# Reading a minibinder's interface with plastocyanin

The target is plastocyanin from Halapricum, possibly a single domain of it: MALSRRTYLALVGGTAAVAGCSTGGAQTPSYDAPTVPVPEEVRSYLSDTGHFEGEALDLTDREAVDVAVGAEGNSGNNAYSPPAIQISPGTTVVWEWIRGSHNVIDTDGTFESDLGTNLTFEHTFEDPGTYTYYCSPHRRYGMKGAVVVESA

The starting design is a minibinder of 85 residues: QKKPTYKIKYGDNLVTGTVLEKKKNGVIVKIKIKDSEGEDEFPYELVPEKDGKTKDYTEYKAYLYDKNKGKPDTFSPIPVRVLNQ

Predicted structure:
């Protein structure tokens, strides 16, 4: 079983998986979580988005979720990772800038970060619904994301 | 005062870039984009790609220009094409 941190402590004397030895630089969060279908509007919105494979990560069992800003992708370091997540109402999403100058802007204007480098931005999602967002200087190169807040 | 402009292929959009400053190995332009996703305007430093010149256009890397620091963001470039005109 491959794990993020070289994983060799997870298997005493076994073939300690060194999957985490993609070594060291991984500032993007890694989730061991199932995926779920997304609404059609999300699939269409993220069709040009790096790291999106057609489904959302199901993170509905978390009180907080990290999303990396500036992961490798979209012709540069221009990706959100993970790009699509499903969460429960009341979950806080924390965007952590790992590389480059970006922002996080809700397409309906509900939340908006500053534009810059090395930032952290949070939003707590109370209401069920679909939230799409983008990086204003990079959205036409696919720098987009989505948060699906399920009905509890 | 009228400033020089470029026609720029910015992703799938043809946009206008207004020249703000010429540099030894590049140019700072203000790029306006208006499409179905909205209207945006950002300064970019354009640096020509090696061997990027064709008869129809020149390829550049575009770096978002941080006016507060007076320099480009070198970690998140995007590709653009400046049309010969």
């Amino acid at each position: 079983m491959a794990l993020s941190r070289r994983t060799y402590l997870a298997l005493v004397g076994g073939t300690a998986a060194v999957a985490g030895c993609s070594t060291g630089g991984a500032q993007t969060p890694s989730y061991d979580a199932p995926t779920v279908p997304v609404p059609e509007e999300v699939r269409s919105y993220l069709s040009d988005t790096g790291h999106f494979e057609g489904e959302a990560l199901d993170l509905t069992d978390r009180e907080a979720v990290d999303v990396a800003v500036g992961a490798e992708g979209n012709s540069g370091n221009n990706a959100y990772s993970p790009p699509a997540i499903q969460i429960s109402p009341g979950t806080t999403v924390v965007w952590e800038w790992i590389r480059g100058s970006h922002n996080v802007i809700d397409t309906d204007g509900t939340f908006e970060s500053d534009l810059g480098t090395n930032l952290t931005f949070e939003h707590t999602f109370e209401d069920p619904g679909t939230y799409t967002y983008y990086c204003s200087p990079h959205r036409r190169y696919g720098m987009k994301g989505a948060v699906v807040v399920e009905s509890a | 005062q009228k400033k020089p402009t470029y026609k720029i292929k910015y992703g799938d959009n043809l946009v206008t870039g207004t020249v703000l400053e010429k540099k030894k190995n590049g140019v700072i332009v203000k790029i306006k984009i208006k499409d179905s996703e909205g209207e945006d305007e950002f300064p970019y430093e354009l640096v020509p790609e090696k061997d990027g010149k064709t008869k129809d256009y020149t390829e550049y890397k575009a770096y978002l220009y941080d006016k507060n620091k007076g320099k480009p963001d070198t970690f998140s470039p995007i590709p653009v094409r400046v049309l010969n005109q």

The site consists mostly of target loops. One runs from Ser136 to Tyr141 and includes Pro137 and the positively charged Arg139 and Arg140, with Lys144 nearby. Others contribute Ser75, Asn77 and Asn78, the stretch from Arg99 to Ser101, and Leu115.

Every structure here is computed, and every verdict on binding is a prediction from a modelled interface rather than a measurement. Each round mutates the incumbent, the best binder so far.

## The arginine pair and the neighbouring loops

Round 1. Could glutamate 39 to phenylalanine, with isoleucine 78 to leucine, weaken the interaction with the target?

Result: Yes, it is predicted to weaken it greatly. In the incumbent, Glu39 grazes the target's Arg139 and Arg140, and Ile78 rests against the target's Tyr141. The variant cannot be placed reliably. Losing a negative charge near the arginines or reshaping residue 78 could be responsible.

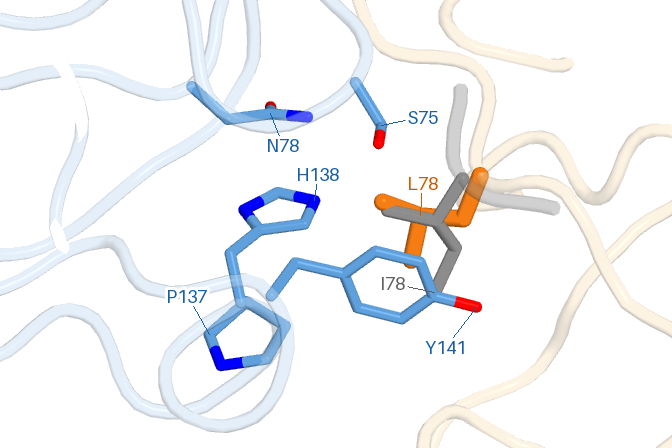
Isoleucine 78 to leucine, with the old side chain gray, the new one orange, and target residues including His138 and Tyr141 blue. In every panel, a dashed line is a polar contact in that particular model; the description keeps to bonds found in a majority of the models.

Round 2. Is this binder improved by phenylalanine 75 to alanine?

Result: It appears not; predicted binding worsens. Alanine keeps the backbone hydrogen bond to the target's Asn77 but loses the ring's contact with the target's Arg99. Binder Pro77 also loses its backbone bond to target Asn78, suggesting that the loop sits less snugly.

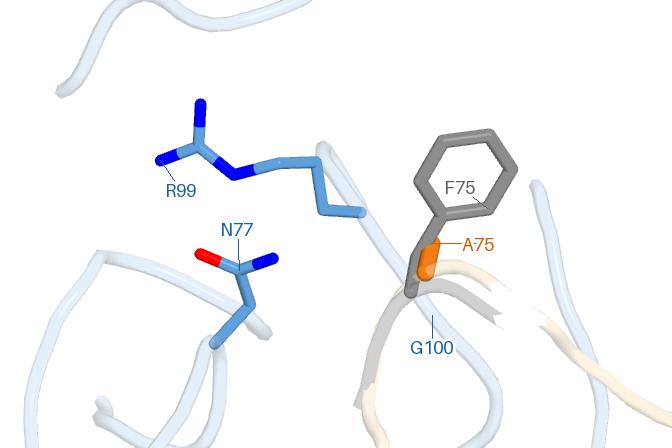
Phenylalanine 75 to alanine, beside target Asn77, Arg99 and Gly100.

Round 3. Does glutamate 37 to serine, with aspartate 40 to serine, improve binding, or is it a liability?

Result: It's a severe liability in the prediction. The incumbent's Glu37 forms a salt bridge with target Lys144, and its Asp40 pairs with target Arg139 and Arg140. Neutral serines cannot replace those charges, which may explain why no dependable pose emerges.

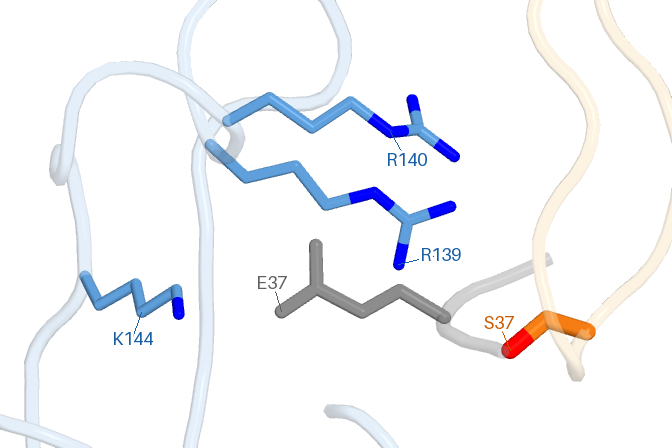
Glutamate 37 to serine, overlaid on the incumbent's pose near target Arg139, Arg140 and Lys144.

Round 4. Could phenylalanine 75 to leucine weaken the interaction?

Result: Yes, weaker binding is expected. Like phenylalanine, leucine touches target Arg99 and bonds through its backbone to target Asn77, so the contacts do not explain the decline.

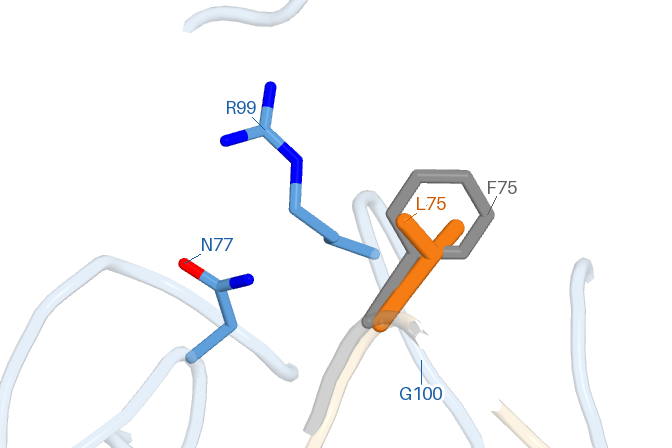
Phenylalanine 75 to leucine, beside target Asn77, Arg99 and Gly100.

## Around the target's Pro137, Tyr141 and Ser101

Round 5. Is this binder improved by phenylalanine 42 to valine and aspartate 73 to lysine?

Result: It appears not; modelled binding worsens sharply. Binder Phe42 covers target Ser136 and Pro137, while binder Asp73 lies against target Gly100 and Ser101 and hydrogen-bonds to the latter's backbone. The variant's placement is uncertain. Valine's shorter reach, the charge reversal, or both may be at fault.

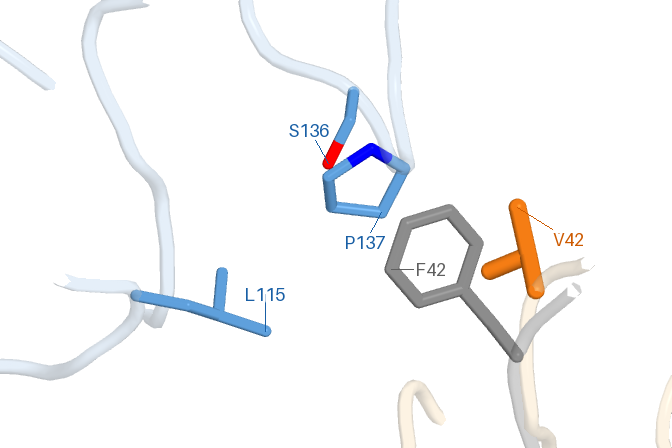
Phenylalanine 42 to valine, near target Leu115, Ser136 and Pro137.

Round 6. Does tyrosine 10 to phenylalanine, with phenylalanine 75 to glutamate, improve binding, or is it a liability?

Result: It improves predicted binding, and both mutations enter the incumbent. Without its hydroxyl, binder residue 10 loses a hydrogen bond to the backbone of target Pro137 but still lies against target Arg140 and Tyr141. Binder residue 75 keeps its bond to target Asn77 and trades contact with target Arg99 for a hydrogen bond to the adjacent Gly100 backbone. That polar contact may help, but neither mutation is tested alone.

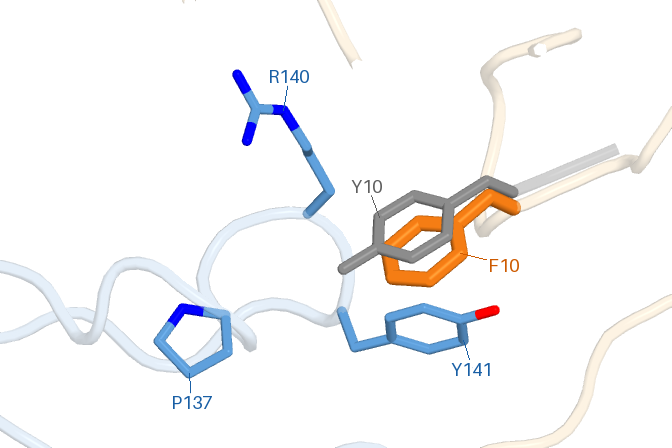
Tyrosine 10 to phenylalanine, near target Pro137, Arg140 and Tyr141.

Round 7. Could asparagine 13 to glutamine weaken the interaction with the target?

Result: Yes, a large loss is predicted. Binder Asn13 only brushes target Arg140, yet lengthening it by one carbon leaves no trustworthy pose. So light a contact does not account for the effect.

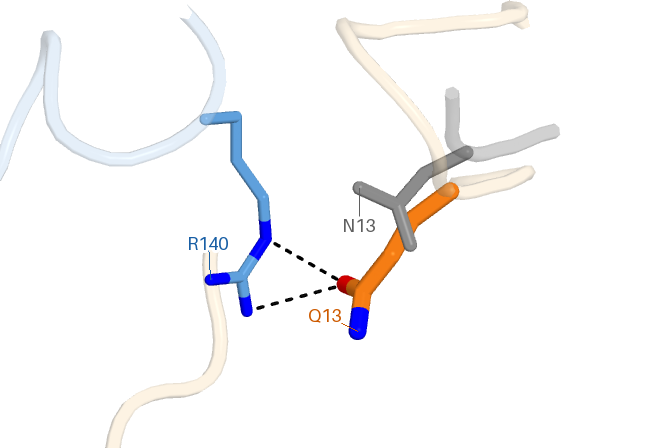
Asparagine 13 to glutamine, beside target Arg140.

Round 8. Is this binder improved by glycine 11 to tyrosine and aspartate 73 to leucine?

Result: It appears not; computed binding is far worse. Binder Gly11 hydrogen-bonds through its backbone to target Tyr141, and a ring may crowd that approach. Leucine also cannot reproduce the aspartate's bond to target Ser101. Either could explain the lack of a convincing complex.

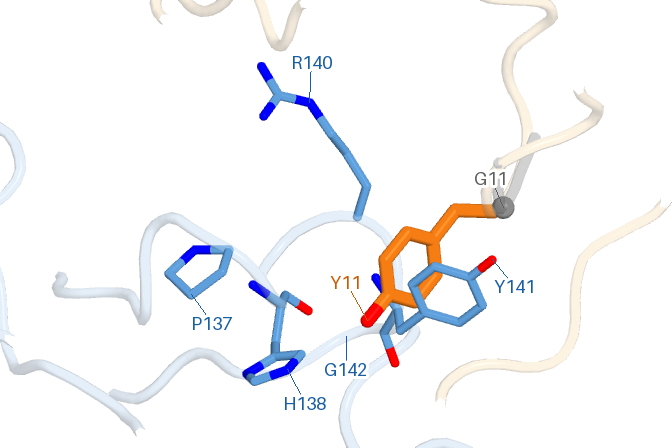
Glycine 11 to tyrosine, overlaid on the incumbent's pose near target Pro137, Arg140 and Tyr141.

Round 9. Does aspartate 73 to isoleucine, with glutamate 75 to alanine, improve binding, or is it a liability?

Result: It's predicted to be a major liability. The two binder acids hydrogen-bond to the target backbone at Ser101 and Gly100, respectively. Nonpolar side chains cannot do this, a plausible reason why the variant finds no clear seat.

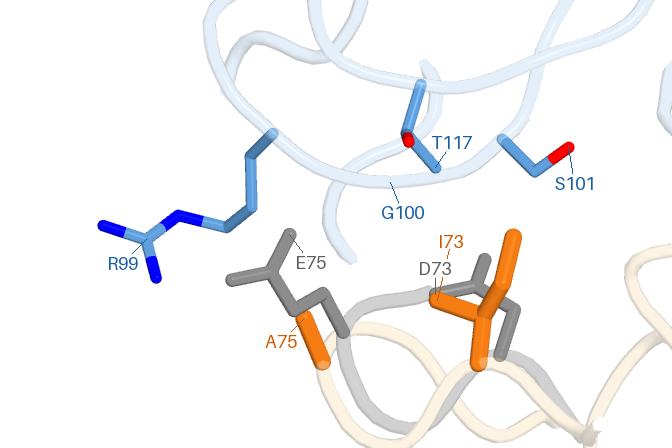
Aspartate 73 to isoleucine and glutamate 75 to alanine, near target Arg99, Gly100 and Ser101.

## Strand positions outside the contact surface

Round 10. Could glutamate 59 to leucine weaken the interaction?

Result: Unlikely; it is expected to strengthen it, and Leu59 joins the incumbent. Neither residue makes steady contact with the target, so the contacts offer no explanation. Leucine may simply suit the binder's fifth strand better.

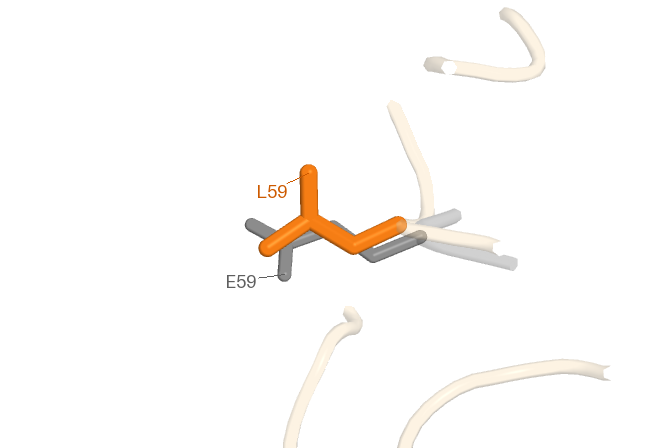
Glutamate 59 to leucine, with no target residue close enough to draw.

Round 11. Is this binder improved by proline 43 to isoleucine?

Result: It appears not; predicted binding falls steeply. Neither residue consistently touches the target, but contacts vanish elsewhere: binder Asp40 leaves target Ser136, binder Ile78 leaves target His138, and binder Pro77 loses its bond to target Asn78. The proline may shape the fourth strand in a way that positions other residues.

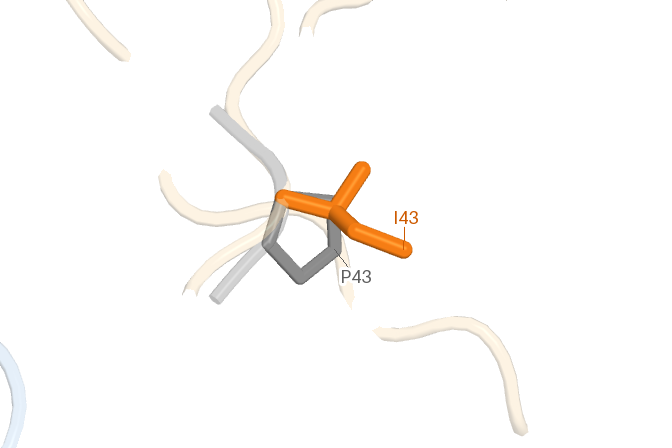
Proline 43 to isoleucine, with no target residue in drawing range.

## Along the target loop from Ser136 to Tyr141

Round 12. Does glycine 11 to phenylalanine, with valine 80 to tryptophan, improve binding, or is it a liability?

Result: It's a large liability in the model. Binder Gly11 bonds to target Tyr141, which binder Val80 only skims. With both enlarged, the pose becomes unreliable, possibly through crowding around that tyrosine.

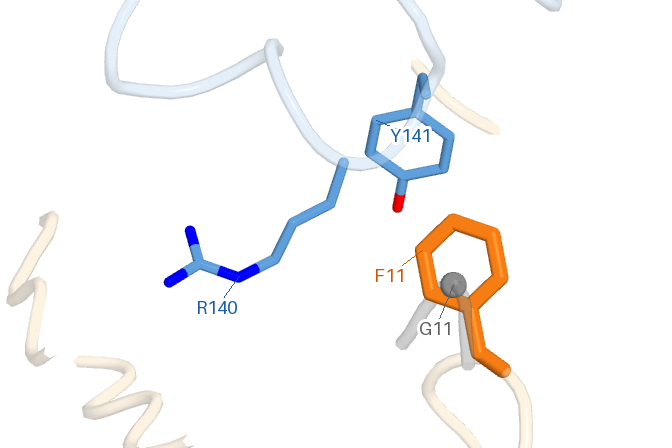
Glycine 11 to phenylalanine, beside target Arg140 and Tyr141.

Round 13. Could glycine 11 to tryptophan weaken the interaction with the target?

Result: Yes, it is expected to weaken it drastically. Here a bulky residue 11 is enough by itself to leave the binder without a credible pose. The backbone bond to target Tyr141 may depend on glycine's small size or its freedom to adopt unusual loop angles.

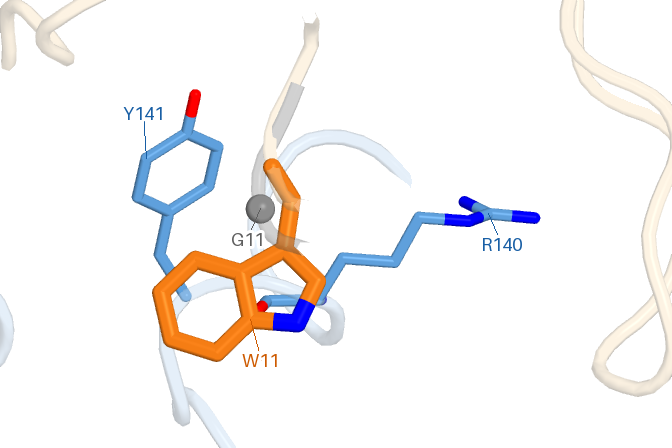
Glycine 11 to tryptophan, beside target Arg140 and Tyr141.

Round 14. Is this binder improved by phenylalanine 42 to histidine and leucine 83 to lysine?

Result: It appears so; predicted binding improves, and both mutations carry forward. The incumbent's Phe42 touches target Leu115, Ser136 and Pro137. Histidine gives up Leu115, keeps the others and adds a hydrogen bond to Ser136, so a polar ring plausibly suits this spot. Binder residue 83 has no lasting target contact before or after, though it may contribute indirectly.

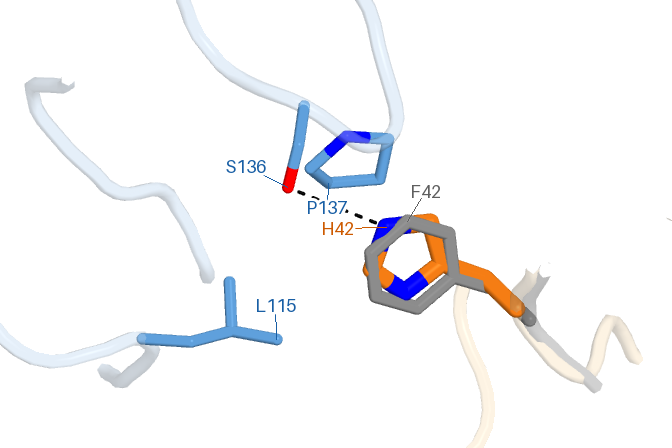
Phenylalanine 42 to histidine, near target Leu115, Ser136 and Pro137.

Round 15. Does phenylalanine 10 to methionine, with asparagine 13 to glutamine, improve binding, or is it a liability?

Result: It's a serious predicted liability. Binder Phe10 presses on target Arg140 and Tyr141, binder Asn13 lightly touches that arginine, and the variant has no well-defined placement. Since Gln13 alone is very damaging in round 7, little can be concluded about methionine.

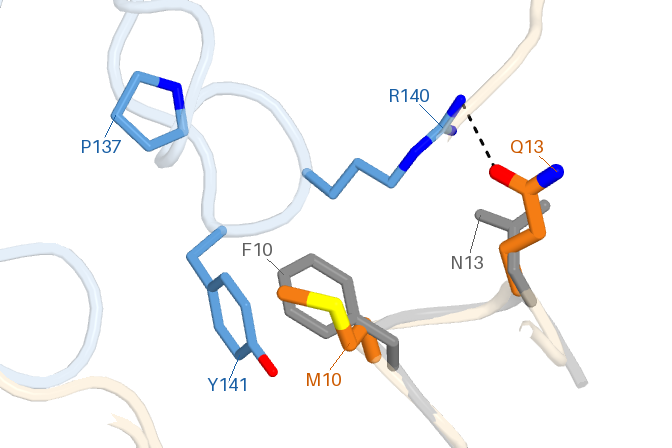
Phenylalanine 10 to methionine and asparagine 13 to glutamine, near target Pro137, Arg140 and Tyr141.

## The basic patch and the adjoining tyrosine

Round 16. Could asparagine 13 to glycine, with glutamate 37 to arginine, weaken the interaction?

Result: Yes, modelled binding is much weaker. Binder residue 13 still grazes target Arg140, but Arg37 loses the glutamate's hold on target Arg139 and Lys144. Binder Asp35 switches its salt bridge from target Arg140 to Arg139, and Arg140 also loses its hydrogen bond with binder Gly38 and its packing with binder Asp40. A positive side chain is probably repelled by this basic patch.

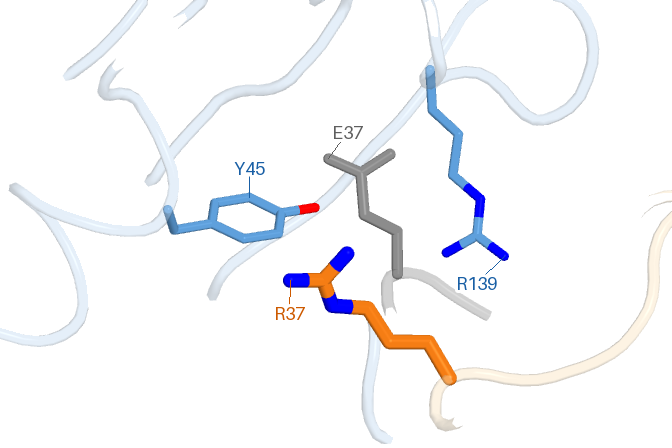
Glutamate 37 to arginine, with the old binder overlaid on the new pose, near target Tyr45 and Arg139.

Round 17. Is this binder improved by glutamate 37 to aspartate and aspartate 40 to glutamine?

Result: It appears not; computed binding worsens greatly. The incumbent's acids pair with target Lys144, Arg139 and Arg140, whereas the variant cannot be positioned with confidence. Residue 37 keeps its charge but loses reach, and residue 40 loses its charge. Either change could matter.

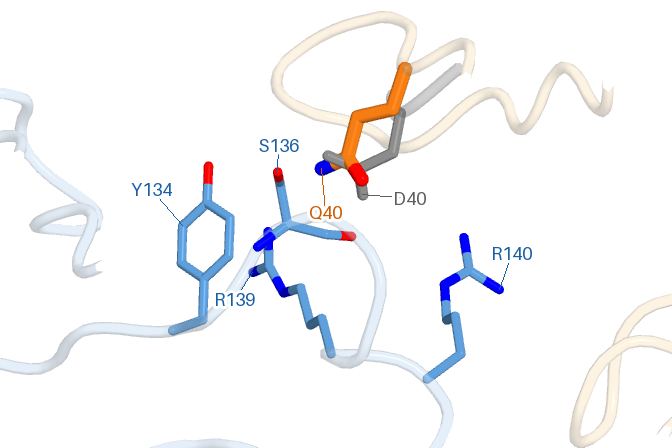
Aspartate 40 to glutamine, near target Tyr134, Ser136, Arg139 and Arg140.

Round 18. Does isoleucine 33 to leucine, with isoleucine 78 to methionine, improve binding, or is it a liability?

Result: It's a liability in the prediction. Binder residue 33 still meets target Arg140, and residue 78 still meets target His138 and Tyr141. Binder Asp35 gains a salt bridge to target Arg139, and binder Pro77 gains contact with target Gly76. Binder Glu37 escapes the like charge of target Asp48 but loses its backbone bond and packing with Arg139, losses that may outweigh the gains.

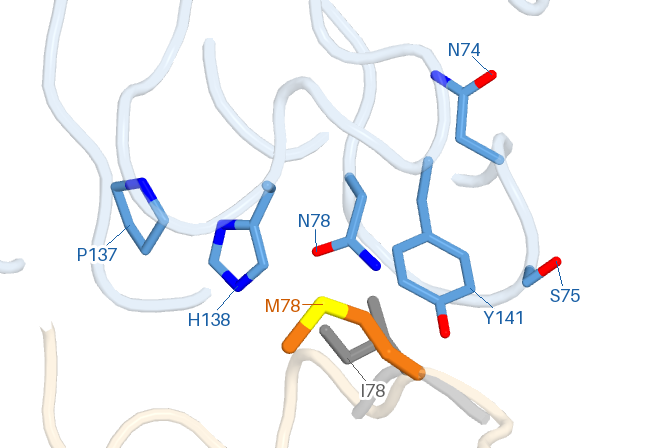
Isoleucine 78 to methionine, near target Asn78, His138 and Tyr141.

Round 19. Could aspartate 40 to serine, with isoleucine 78 to tyrosine, weaken the interaction?

Result: Yes, far weaker binding is predicted. Serine cannot keep the salt bridges to target Arg139 and Arg140, and tyrosine may be too large for the isoleucine's place against target His138 and Tyr141. No reliable pose is available to separate these explanations.

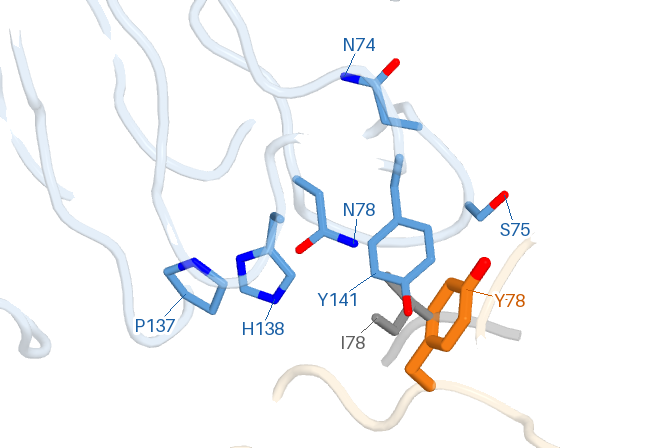
Isoleucine 78 to tyrosine, near target Asn78, His138 and Tyr141.

## The whole interface

The best design comes from round 14 and is predicted to bind far better than the start. It carries tyrosine 10 to phenylalanine, phenylalanine 42 to histidine, glutamate 59 to leucine, phenylalanine 75 to glutamate and leucine 83 to lysine, and its interface is modelled with confidence.

Its sequence is: QKKPTYKIKFGDNLVTGTVLEKKKNGVIVKIKIKDSEGEDEHPYELVPEKDGKTKDYTLYKAYLYDKNKGKPDTESPIPVRVKNQ

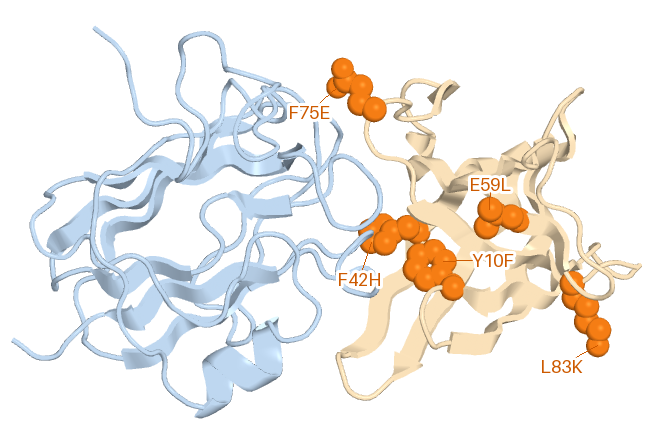
The final complex, with the target pale blue, the binder pale orange, and side chains that differ from the start as orange spheres.

The predictions favor binder acids, Asp35, Glu37 and Asp40, facing the target's Arg139, Arg140 and Lys144. They also favor hydrogen-bond acceptors at binder positions 73 and 75 for the target backbone at Ser101 and Gly100. Much of this evidence comes from paired mutations, so individual shares remain uncertain.

Around target Arg140 and Tyr141, the favored binder supplies nonpolar packing from Phe10, Ile33, Ile78 and Pro79, plus a backbone bond from Gly11. Its His42, Tyr44 and Leu64 meet target Pro137, with the histidine's polar ring also bonding to target Ser136. Outside the main contacts, the models prefer Asn13, Pro43 and Leu59 in the binder.

The predictions argue against bulky rings at binder position 11, glutamine at 13, isoleucine at 43, alanine or leucine at 75, and combinations that neutralize or reverse the acids at 37, 40 or 73.